# Shaping a nanobody against a Helicobacter formyltransferase

A phenylalanine on one of the target's helices meets a cluster of aromatic rings from the starting nanobody, while acidic side chains line another part of the site. The target is phosphoribosylglycinamide formyltransferase from an unclassified Helicobacter. All structures and effects on binding described here are computed, not measured.

Target sequence: MKIINLAILFSGNGGNLENIYKKLNSKEFGDIKINFPIAISSKYGAFGITRCSNIGLNCKILDYKENKINYDEKLINILKSYNIDLVILAGFMRILGDSFCSRFKALNIHPSILPLFKGANAIKESYESYMKIAGVSVHYVSNELDSGELIMQDIIYKIDGESLESFEDRIHALEYEIYPKAILKALNCKI

Starting nanobody: QVQLQESGGGLEQAGDSLRLSCAASGLTSSRYELGWFRQAPGKEREFVAYIDFSLGSIYYTNSVKGRFTISRDNAKNTVYLQMNSLKPEDTAVYYCARVRWNDSQNLGYSARYWGQGTQVTVSS

This is the structural model for those sequences.
Amino acid sequence: MKIINLAILFSGNGGNLENIYKKLNSKEFGDIKINFPIAISSKYGAFGITRCSNIGLNCKILDYKENKINYDEKLINILKSYNIDLVILAGFMRILGDSFCSRFKALNIHPSILPLFKGANAIKESYESYMKIAGVSVHYVSNELDSGELIMQDIIYKIDGESLESFEDRIHALEYEIYPKAILKALNCKI
Amino acid sequence: QVQLQESGGGLEQAGDSLRLSCAASGLTSSRYELGWFRQAPGKEREFVAYIDFSLGSIYYTNSVKGRFTISRDNAKNTVYLQMNSLKPEDTAVYYCARVRWNDSQNLGYSARYWGQGTQVTVSS
Repeated sequence: MKIINLAILFSGNGGNLENIYKKLNSKEFGDIKINFPIAISSKYGAFGITRCSNIGLNCKILDYKENKINYDEKLINILKSYNIDLVILAGFMRILGDSFCSRFKALNIHPSILPLFKGANAIKESYESYMKIAGVSVHYVSNELDSGELIMQDIIYKIDGESLESFEDRIHALEYEIYPKAILKALNCKI
Repeated sequence: QVQLQESGGGLEQAGDSLRLSCAASGLTSSRYELGWFRQAPGKEREFVAYIDFSLGSIYYTNSVKGRFTISRDNAKNTVYLQMNSLKPEDTAVYYCARVRWNDSQNLGYSARYWGQGTQVTVSS
């Protein structure tokens, strides 16, 4: 039984953080067992910190405003101390530089069909577009925004007359379905 | 449009109970996240209770754990806040809100919809 240590990085609500933890933590998938020794918030007061406490996930705060100088190096040092095999971004609002990306593999989920609608407004842009479908993408993190090798994508069909709120809820539901599956795919449960 | 309307506020004595209601209308999905917030005079608005229907999770700020209970009427689009063992420090305007926690703003966030608020006053 090989133990795989995942870290979750977040800056906000932590919905994907809680979903991933509940579906994967301490579970066996083939010959591997997945553990989450640490989650790290880039911000004080992020609700994901409260989610961590509620579900029993160890959480540290490395506030970006207080640690602007050498943020990536401080983050790397924390992750090394927990022997992290893969990093999961769950609403993490900082771009990670070359030094981080050379040391750790990391996944991100983006609420669009990449390469379309990169950036912070992807859900709204998808909603307002003329496309008949929308979706989510999980990819390896690179030092460029919303770039990197795609692991998994999935789609929904847009509904005529649907409110933006309902559309966002369906996108988040799709994220909750796909992100745990994409993580398992990235871990490559090969024998 | 989503509209949220709080009701059930009032004047109570310390140790008493009170039940707040948040009637939600205009929701096009049964999957939603709602929070109760409060603002005491001269203080910032603070998180009280939060229910995440997507994950089946319920959260409380530490000062109300064990005393307040958030719940939903499955037959209605109504969320309740049952407030037991009331204390004078619970005196505030209570707000129901549909909020998003997708950035760094403390708790108070990019709420798409807030109710009008209902006053709760607890005397000693």

Residues are numbered sequentially along each chain, without an antibody numbering scheme. Mutations are always in the binder, and each candidate is compared with the baseline, the best design so far.

## 1. Ser57Arg + Trp101Tyr

Ser57Arg + Trp101Tyr is expected to weaken binding greatly and is dropped. In the baseline, CDR2's Ser57 hydrogen-bonds to target Glu18 and Lys22, while CDR3's Trp101 rests against target Asn13. The candidate cannot be placed reliably. Arginine may be too long and too positive beside Lys22, but neither mutation is tested alone.

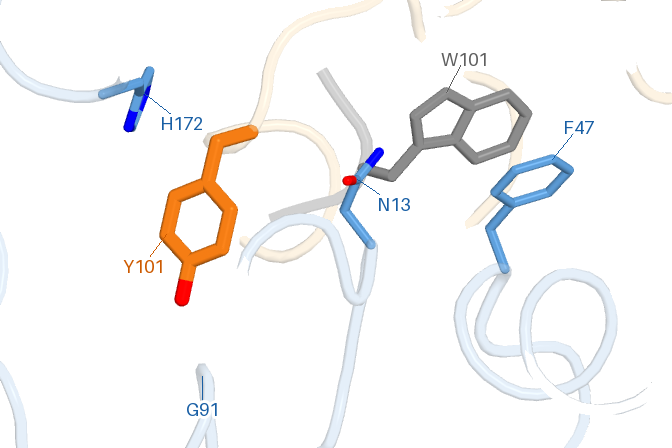
Trp101Tyr overlaid on the baseline pose, with the old side chain gray, the new one orange, and target Asn13, Phe47, Gly91 and His172 blue. Throughout, dashed lines are the polar contacts of just the one model drawn; the text counts only contacts that most of the models share.

## 2. Ser57Glu + Tyr113Val

Ser57Glu + Tyr113Val leaves the predicted hold on the target far looser, so the baseline stands. No dependable pose emerges. Glutamate could repel target Glu18 where serine offers a hydrogen bond, and valine may fall short of target Glu165, which CDR3's Tyr113 touches.

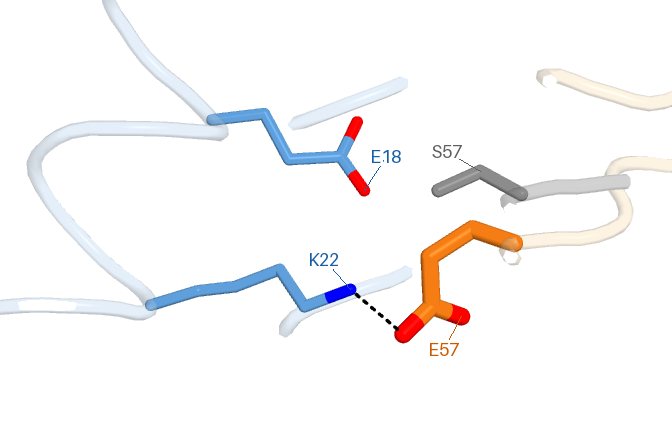
Ser57Glu with target Glu18 and Lys22.

## 3. Thr28Pro + Tyr113Lys

The sequence containing Thr28Pro + Tyr113Lys is predicted to bind about as tightly as the baseline and is not adopted. In CDR1, Thr28 grazes target Ser163 and Ser166, whereas proline settles against Ser166. Lys113 gives up the tyrosine's contact with target Glu165. These changes may cancel, or both may matter little.

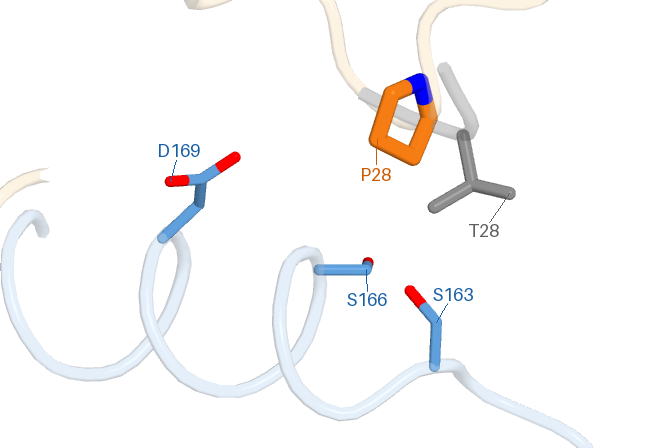
Thr28Pro with target Ser163, Ser166 and Asp169.

## 4. Tyr59Glu + Asp103Glu

Tyr59Glu + Asp103Glu is expected to weaken binding sharply and is discarded. CDR2's Tyr59 hydrogen-bonds to target Glu18 and lies against Phe47, Thr50, Arg51 and Asn54, while CDR3's Asp103 only brushes target Gly12. The candidate has no trustworthy pose, but replacing a well-packed ring with an acid near Glu18 seems the likelier cause.

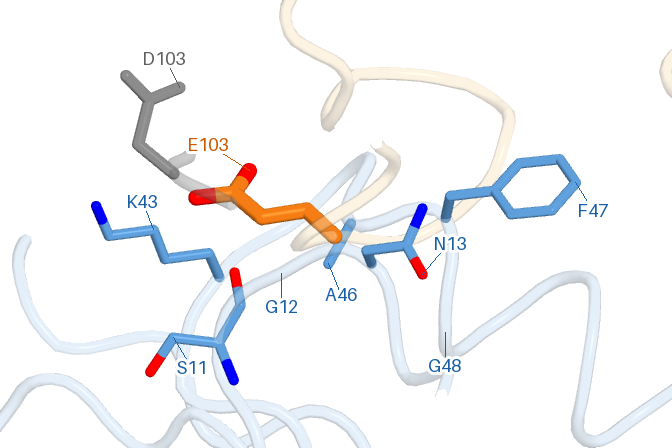
Asp103Glu overlaid on the baseline pose, with target residues including Gly12, Asn13 and Phe47.

## 5. Glu33Asp + Trp101Tyr

Glu33Asp + Trp101Tyr makes the modelled hold tighter and becomes the baseline. CDR1's Glu33 skims target Asn13, Arg51 and Tyr176; the shorter aspartate has no lasting contact. Position 101 trades target Asn13 for His172, with packing and a backbone hydrogen bond.

The pose shifts, adding hydrogen bonds from binder Gln105 and Asn106 to the target backbone at Asn13 and Gly45, respectively. This reseating may outweigh binder Leu55 leaving target Gly15 and binder Asp103 approaching the like-charged target Glu175. It also casts suspicion on Ser57Arg in candidate 1, which shares Trp101Tyr.

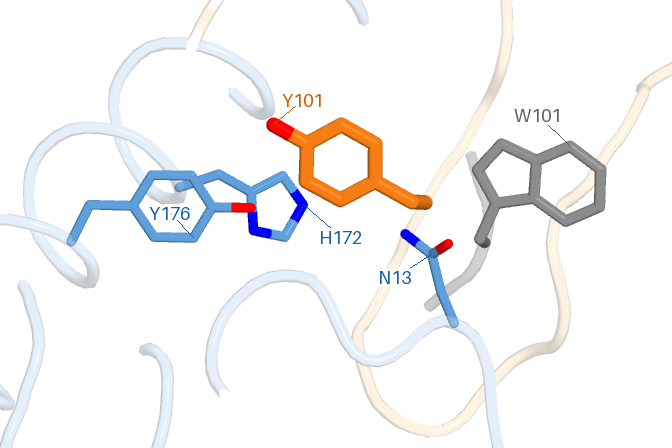
Trp101Tyr with target Asn13, His172 and Tyr176, the old binder overlaid on the new pose.

## 6. Tyr32Trp + Arg98Gly

The sequence containing Tyr32Trp + Arg98Gly is predicted to bind more loosely and is dropped. CDR1 position 32 goes from grazing target Asp169 to packing against Glu165. In CDR3, glycine removes Arg98's salt bridge to target Asp169 and its contacts with Glu165.

Binder Ser29 and Arg31 pick up Asp169, but binder Tyr101 loses its hydrogen bond and Tyr113 its packing. The new CDR1 contacts apparently cannot cover the losses.

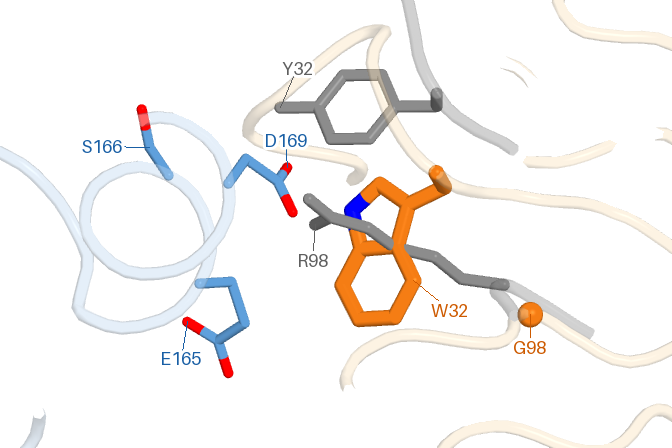
Arg98Gly and Tyr32Trp with target Glu165, Ser166 and Asp169.

## 7. Ser54Ile + Ser104Gly

Ser54Ile + Ser104Gly is expected to weaken binding, so the baseline stays. In CDR2, isoleucine keeps serine's contact with target Tyr176 and adds Ala173. In CDR3, Ser104 sits against target Met93, whereas glycine only brushes that area. Lost packing and a floppier loop may outweigh the added contact.

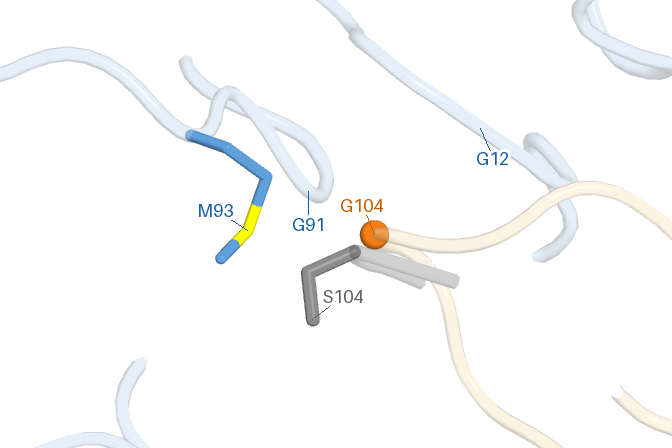
Ser104Gly with target Gly12, Gly91 and Met93.

## 8. Tyr101Ile + Asn106Leu

Tyr101Ile + Asn106Leu leaves the computed hold looser and is set aside. Ile101 still touches target His172 but lacks the backbone hydrogen bond. Asn106 bonds to the target backbone at Gly45 and Phe47, which leucine's hydrocarbon side chain cannot do; Leu106 merely skims target Ser11, Gly12 and Met93.

The pose shifts, and binder Ser104, Gln105 and Leu107 lose contacts, although Asn102 and Arg112 gain some. Asn106 may help anchor this stretch of CDR3.

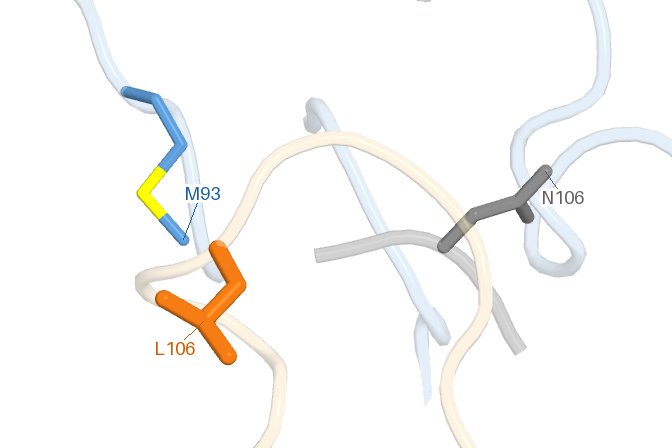
Asn106Leu with target Met93, the old binder overlaid on the new pose.

## 9. Ser54Gly + Ser104Gly

The sequence containing Ser54Gly + Ser104Gly is predicted to bind less tightly and is not kept. Gly54 lets go of target Tyr176, and Gly104 again scarcely reaches target Met93. Binder Tyr101 gains packing and a hydrogen bond with Tyr176, seemingly too little to replace the serines.

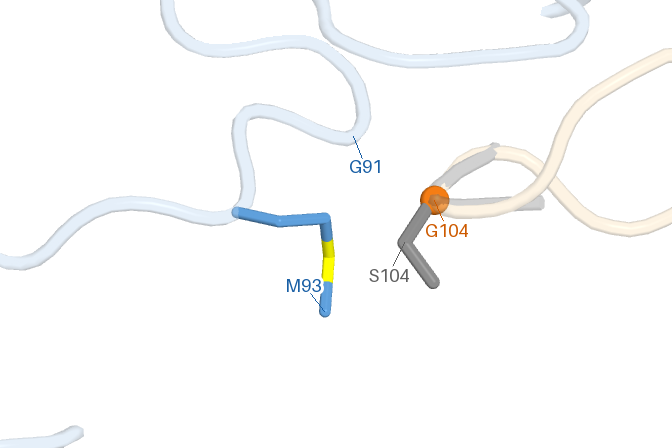
Ser104Gly with target Gly91 and Met93.

## 10. Ser57Gly + Tyr101Thr

Ser57Gly + Tyr101Thr is expected to weaken binding severely and is discarded. No reliable pose is found. Glycine lacks the hydroxyl that Ser57 offers target Glu18 and Lys22, and threonine lacks Tyr101's ring beside target His172. Positive, negative and minimal replacements at 57 all fare badly, suggesting a need for a small polar group, though each comes with another mutation.

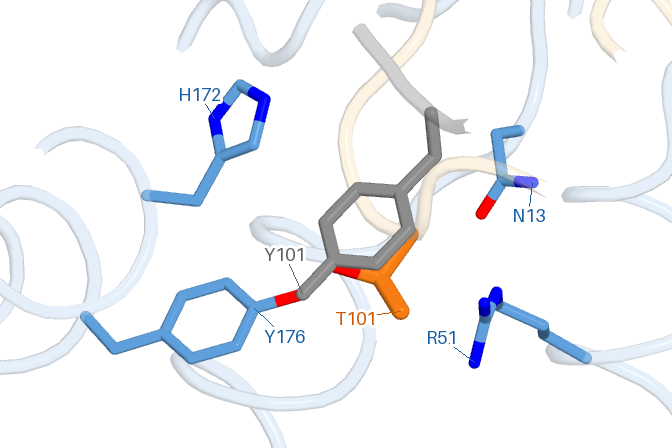
Tyr101Thr with target Asn13, Arg51, His172 and Tyr176.

## 11. Ser54Asp + Ser104Gly

Ser54Asp + Ser104Gly loosens the predicted hold, leaving the baseline in place. Asp54 still meets target Tyr176, but Gly104 has no stable partner. The pose moves, easing the like-charge pairing of binder Asp52 with target Glu18 but breaking backbone hydrogen bonds from binder Leu55 to target Lys22 and binder Tyr101 to target His172. Ser104Gly, shared with candidates 7 and 9, is the common suspect, though never isolated.

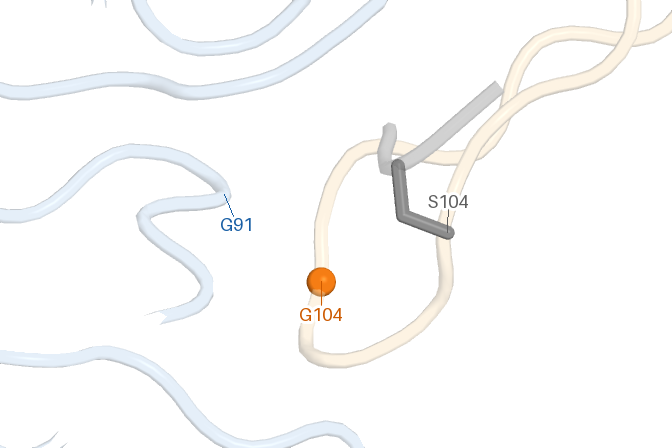
Ser104Gly with target Gly91, the old binder overlaid on the new pose.

## 12. Gln105Tyr + Leu107Tyr

The sequence containing Gln105Tyr + Leu107Tyr is modelled to bind more loosely and is dropped. In the baseline, Gln105 pairs backbone to backbone with target Asn13, and Leu107 leans on target Phe47. In the shifted pose, the tyrosines make only glancing contacts elsewhere, and binder Asn106 loses target Gly45, Ala46 and Phe47. The bulky rings may not fit the loop's former seat.

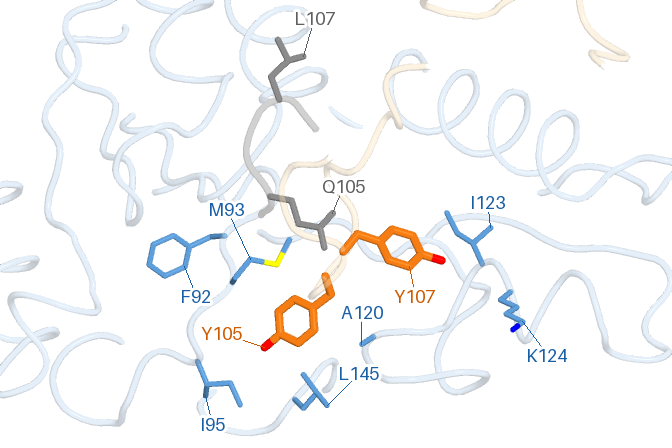
Gln105Tyr and Leu107Tyr with target residues including Met93, Ala120 and Ile123, the old binder overlaid on the new pose.

## 13. Tyr109Glu + Arg112Asp

Tyr109Glu + Arg112Asp is expected to improve binding and becomes the baseline. Neither CDR3 position has a persistent contact beforehand. Glu109 still has none, and Asp112 lies near target Glu165, normally an unfavorable pairing.

Elsewhere, binder Thr28 gains a hydrogen bond to Glu165, and binder Ser29 and Arg31 engage target Asp169. The binder loses Arg98's bridge to Asp169 and Tyr101's bond to target His172, while its Asp103 moves clear of target Glu175. The benefit may be indirect; the mutated residues' own contacts do not explain it.

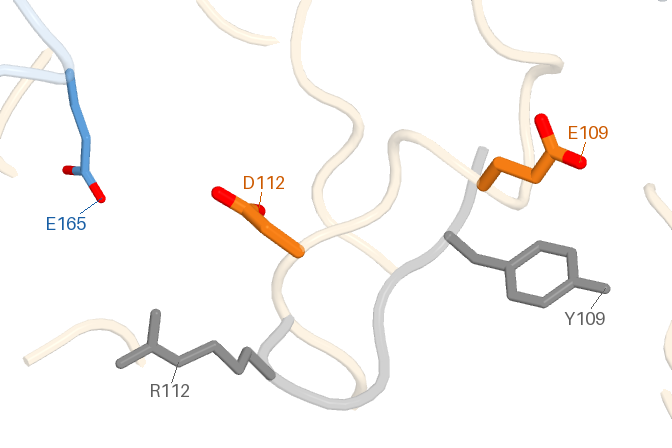
Arg112Asp and Tyr109Glu with target Glu165, the old binder overlaid on the new pose.

## 14. Tyr59Asp + Ser104Pro

Tyr59Asp + Ser104Pro leaves the computed hold much looser and is rejected. The pose is too uncertain to read. As in candidate 4, an acid replaces the ring that spans target Glu18 and the Phe47 helix. Proline may also distort CDR3 where Ser104 meets target Met93.

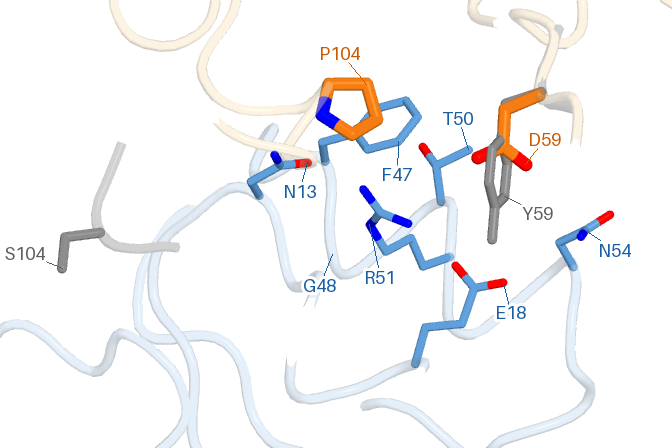
Tyr59Asp and Ser104Pro overlaid on the baseline pose, with target residues including Asn13, Glu18, Phe47 and Arg51.

## 15. Leu55Phe + Ser104Gly

The sequence containing Leu55Phe + Ser104Gly is predicted to bind far more loosely and is dropped. In CDR2, phenylalanine keeps leucine's contacts with target Glu18, Asn19 and Tyr176 and adds Gly15. However, Gly104 leaves target Met93, binder Ser54 leaves Tyr176, and binder Tyr101 loses the hydrogen bonds it makes in this baseline to target Asn16 and Glu175. The larger ring may displace its neighbors, compounding any cost of the glycine.

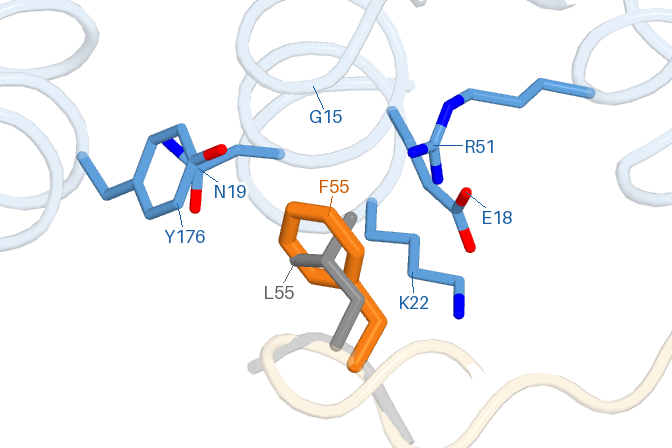
Leu55Phe with target Gly15, Glu18, Asn19, Lys22, Arg51 and Tyr176.

## 16. Gln105Leu + Gly108Glu

Gln105Leu + Gly108Glu is expected to strengthen binding and is carried forward. Leu105 retains the backbone pairing with target Asn13, and position 108 has no consistent contact before or after. Binder Asp103 gains a hydrogen bond to the backbone of target Gly14 and packs against Gly91. The pair may therefore help by seating the loop better.

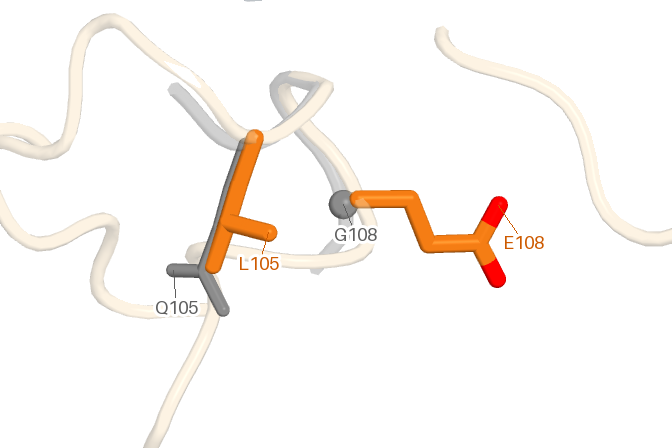
Gln105Leu and Gly108Glu, with no target residue near enough to be drawn.

## The resulting design

Candidate 16 is the best overall, with a confidently modelled interface and far better predicted binding than the start. It carries Glu33Asp + Trp101Tyr + Gln105Leu + Gly108Glu + Tyr109Glu + Arg112Asp.

Final nanobody: QVQLQESGGGLEQAGDSLRLSCAASGLTSSRYDLGWFRQAPGKEREFVAYIDFSLGSIYYTNSVKGRFTISRDNAKNTVYLQMNSLKPEDTAVYYCARVRYNDSLNLEESADYWGQGTQVTVSS

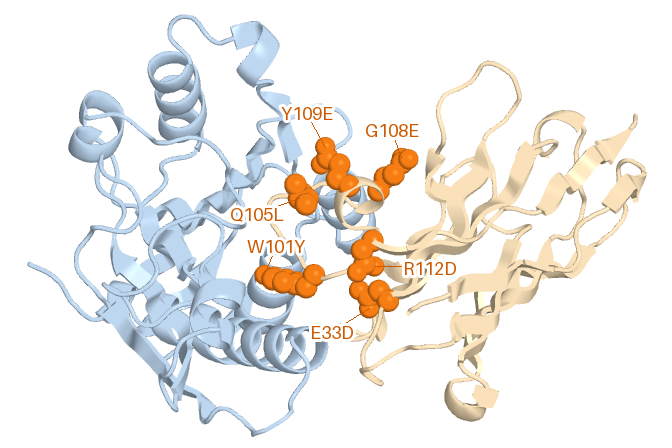
The final complex, with the target pale blue, the binder pale orange and side chains that differ from the start as orange spheres.

## What this target wants

Because the mutations come in pairs, preferences at single positions are inferences. In CDR2, the predictions favor a small hydroxyl at 57 for target Glu18 and Lys22, tyrosine at 59 against the target's Phe47 helix, and serine at 54 and leucine at 55 beside target Tyr176.

In CDR3, they favor tyrosine at 101 against target His172 and Tyr176, serine at 104 against target Met93, and leucine at 107 against target Phe47. Short polar side chains at 103 and 106 bond to the target backbone. Binder Arg98 and Arg100 pair with target Glu165 and Glu168, while CDR1's Thr28, Ser29 and Arg31 engage the same acidic helix. Acids at binder 108, 109 and 112 accompany predicted gains without forming attractive contacts themselves.

The predictions argue against replacing binder Ser57, placing acids at 59 or glycine at 98 or 104, removing the polar group at 106, and putting aromatic bulk at 55, 105 or 107.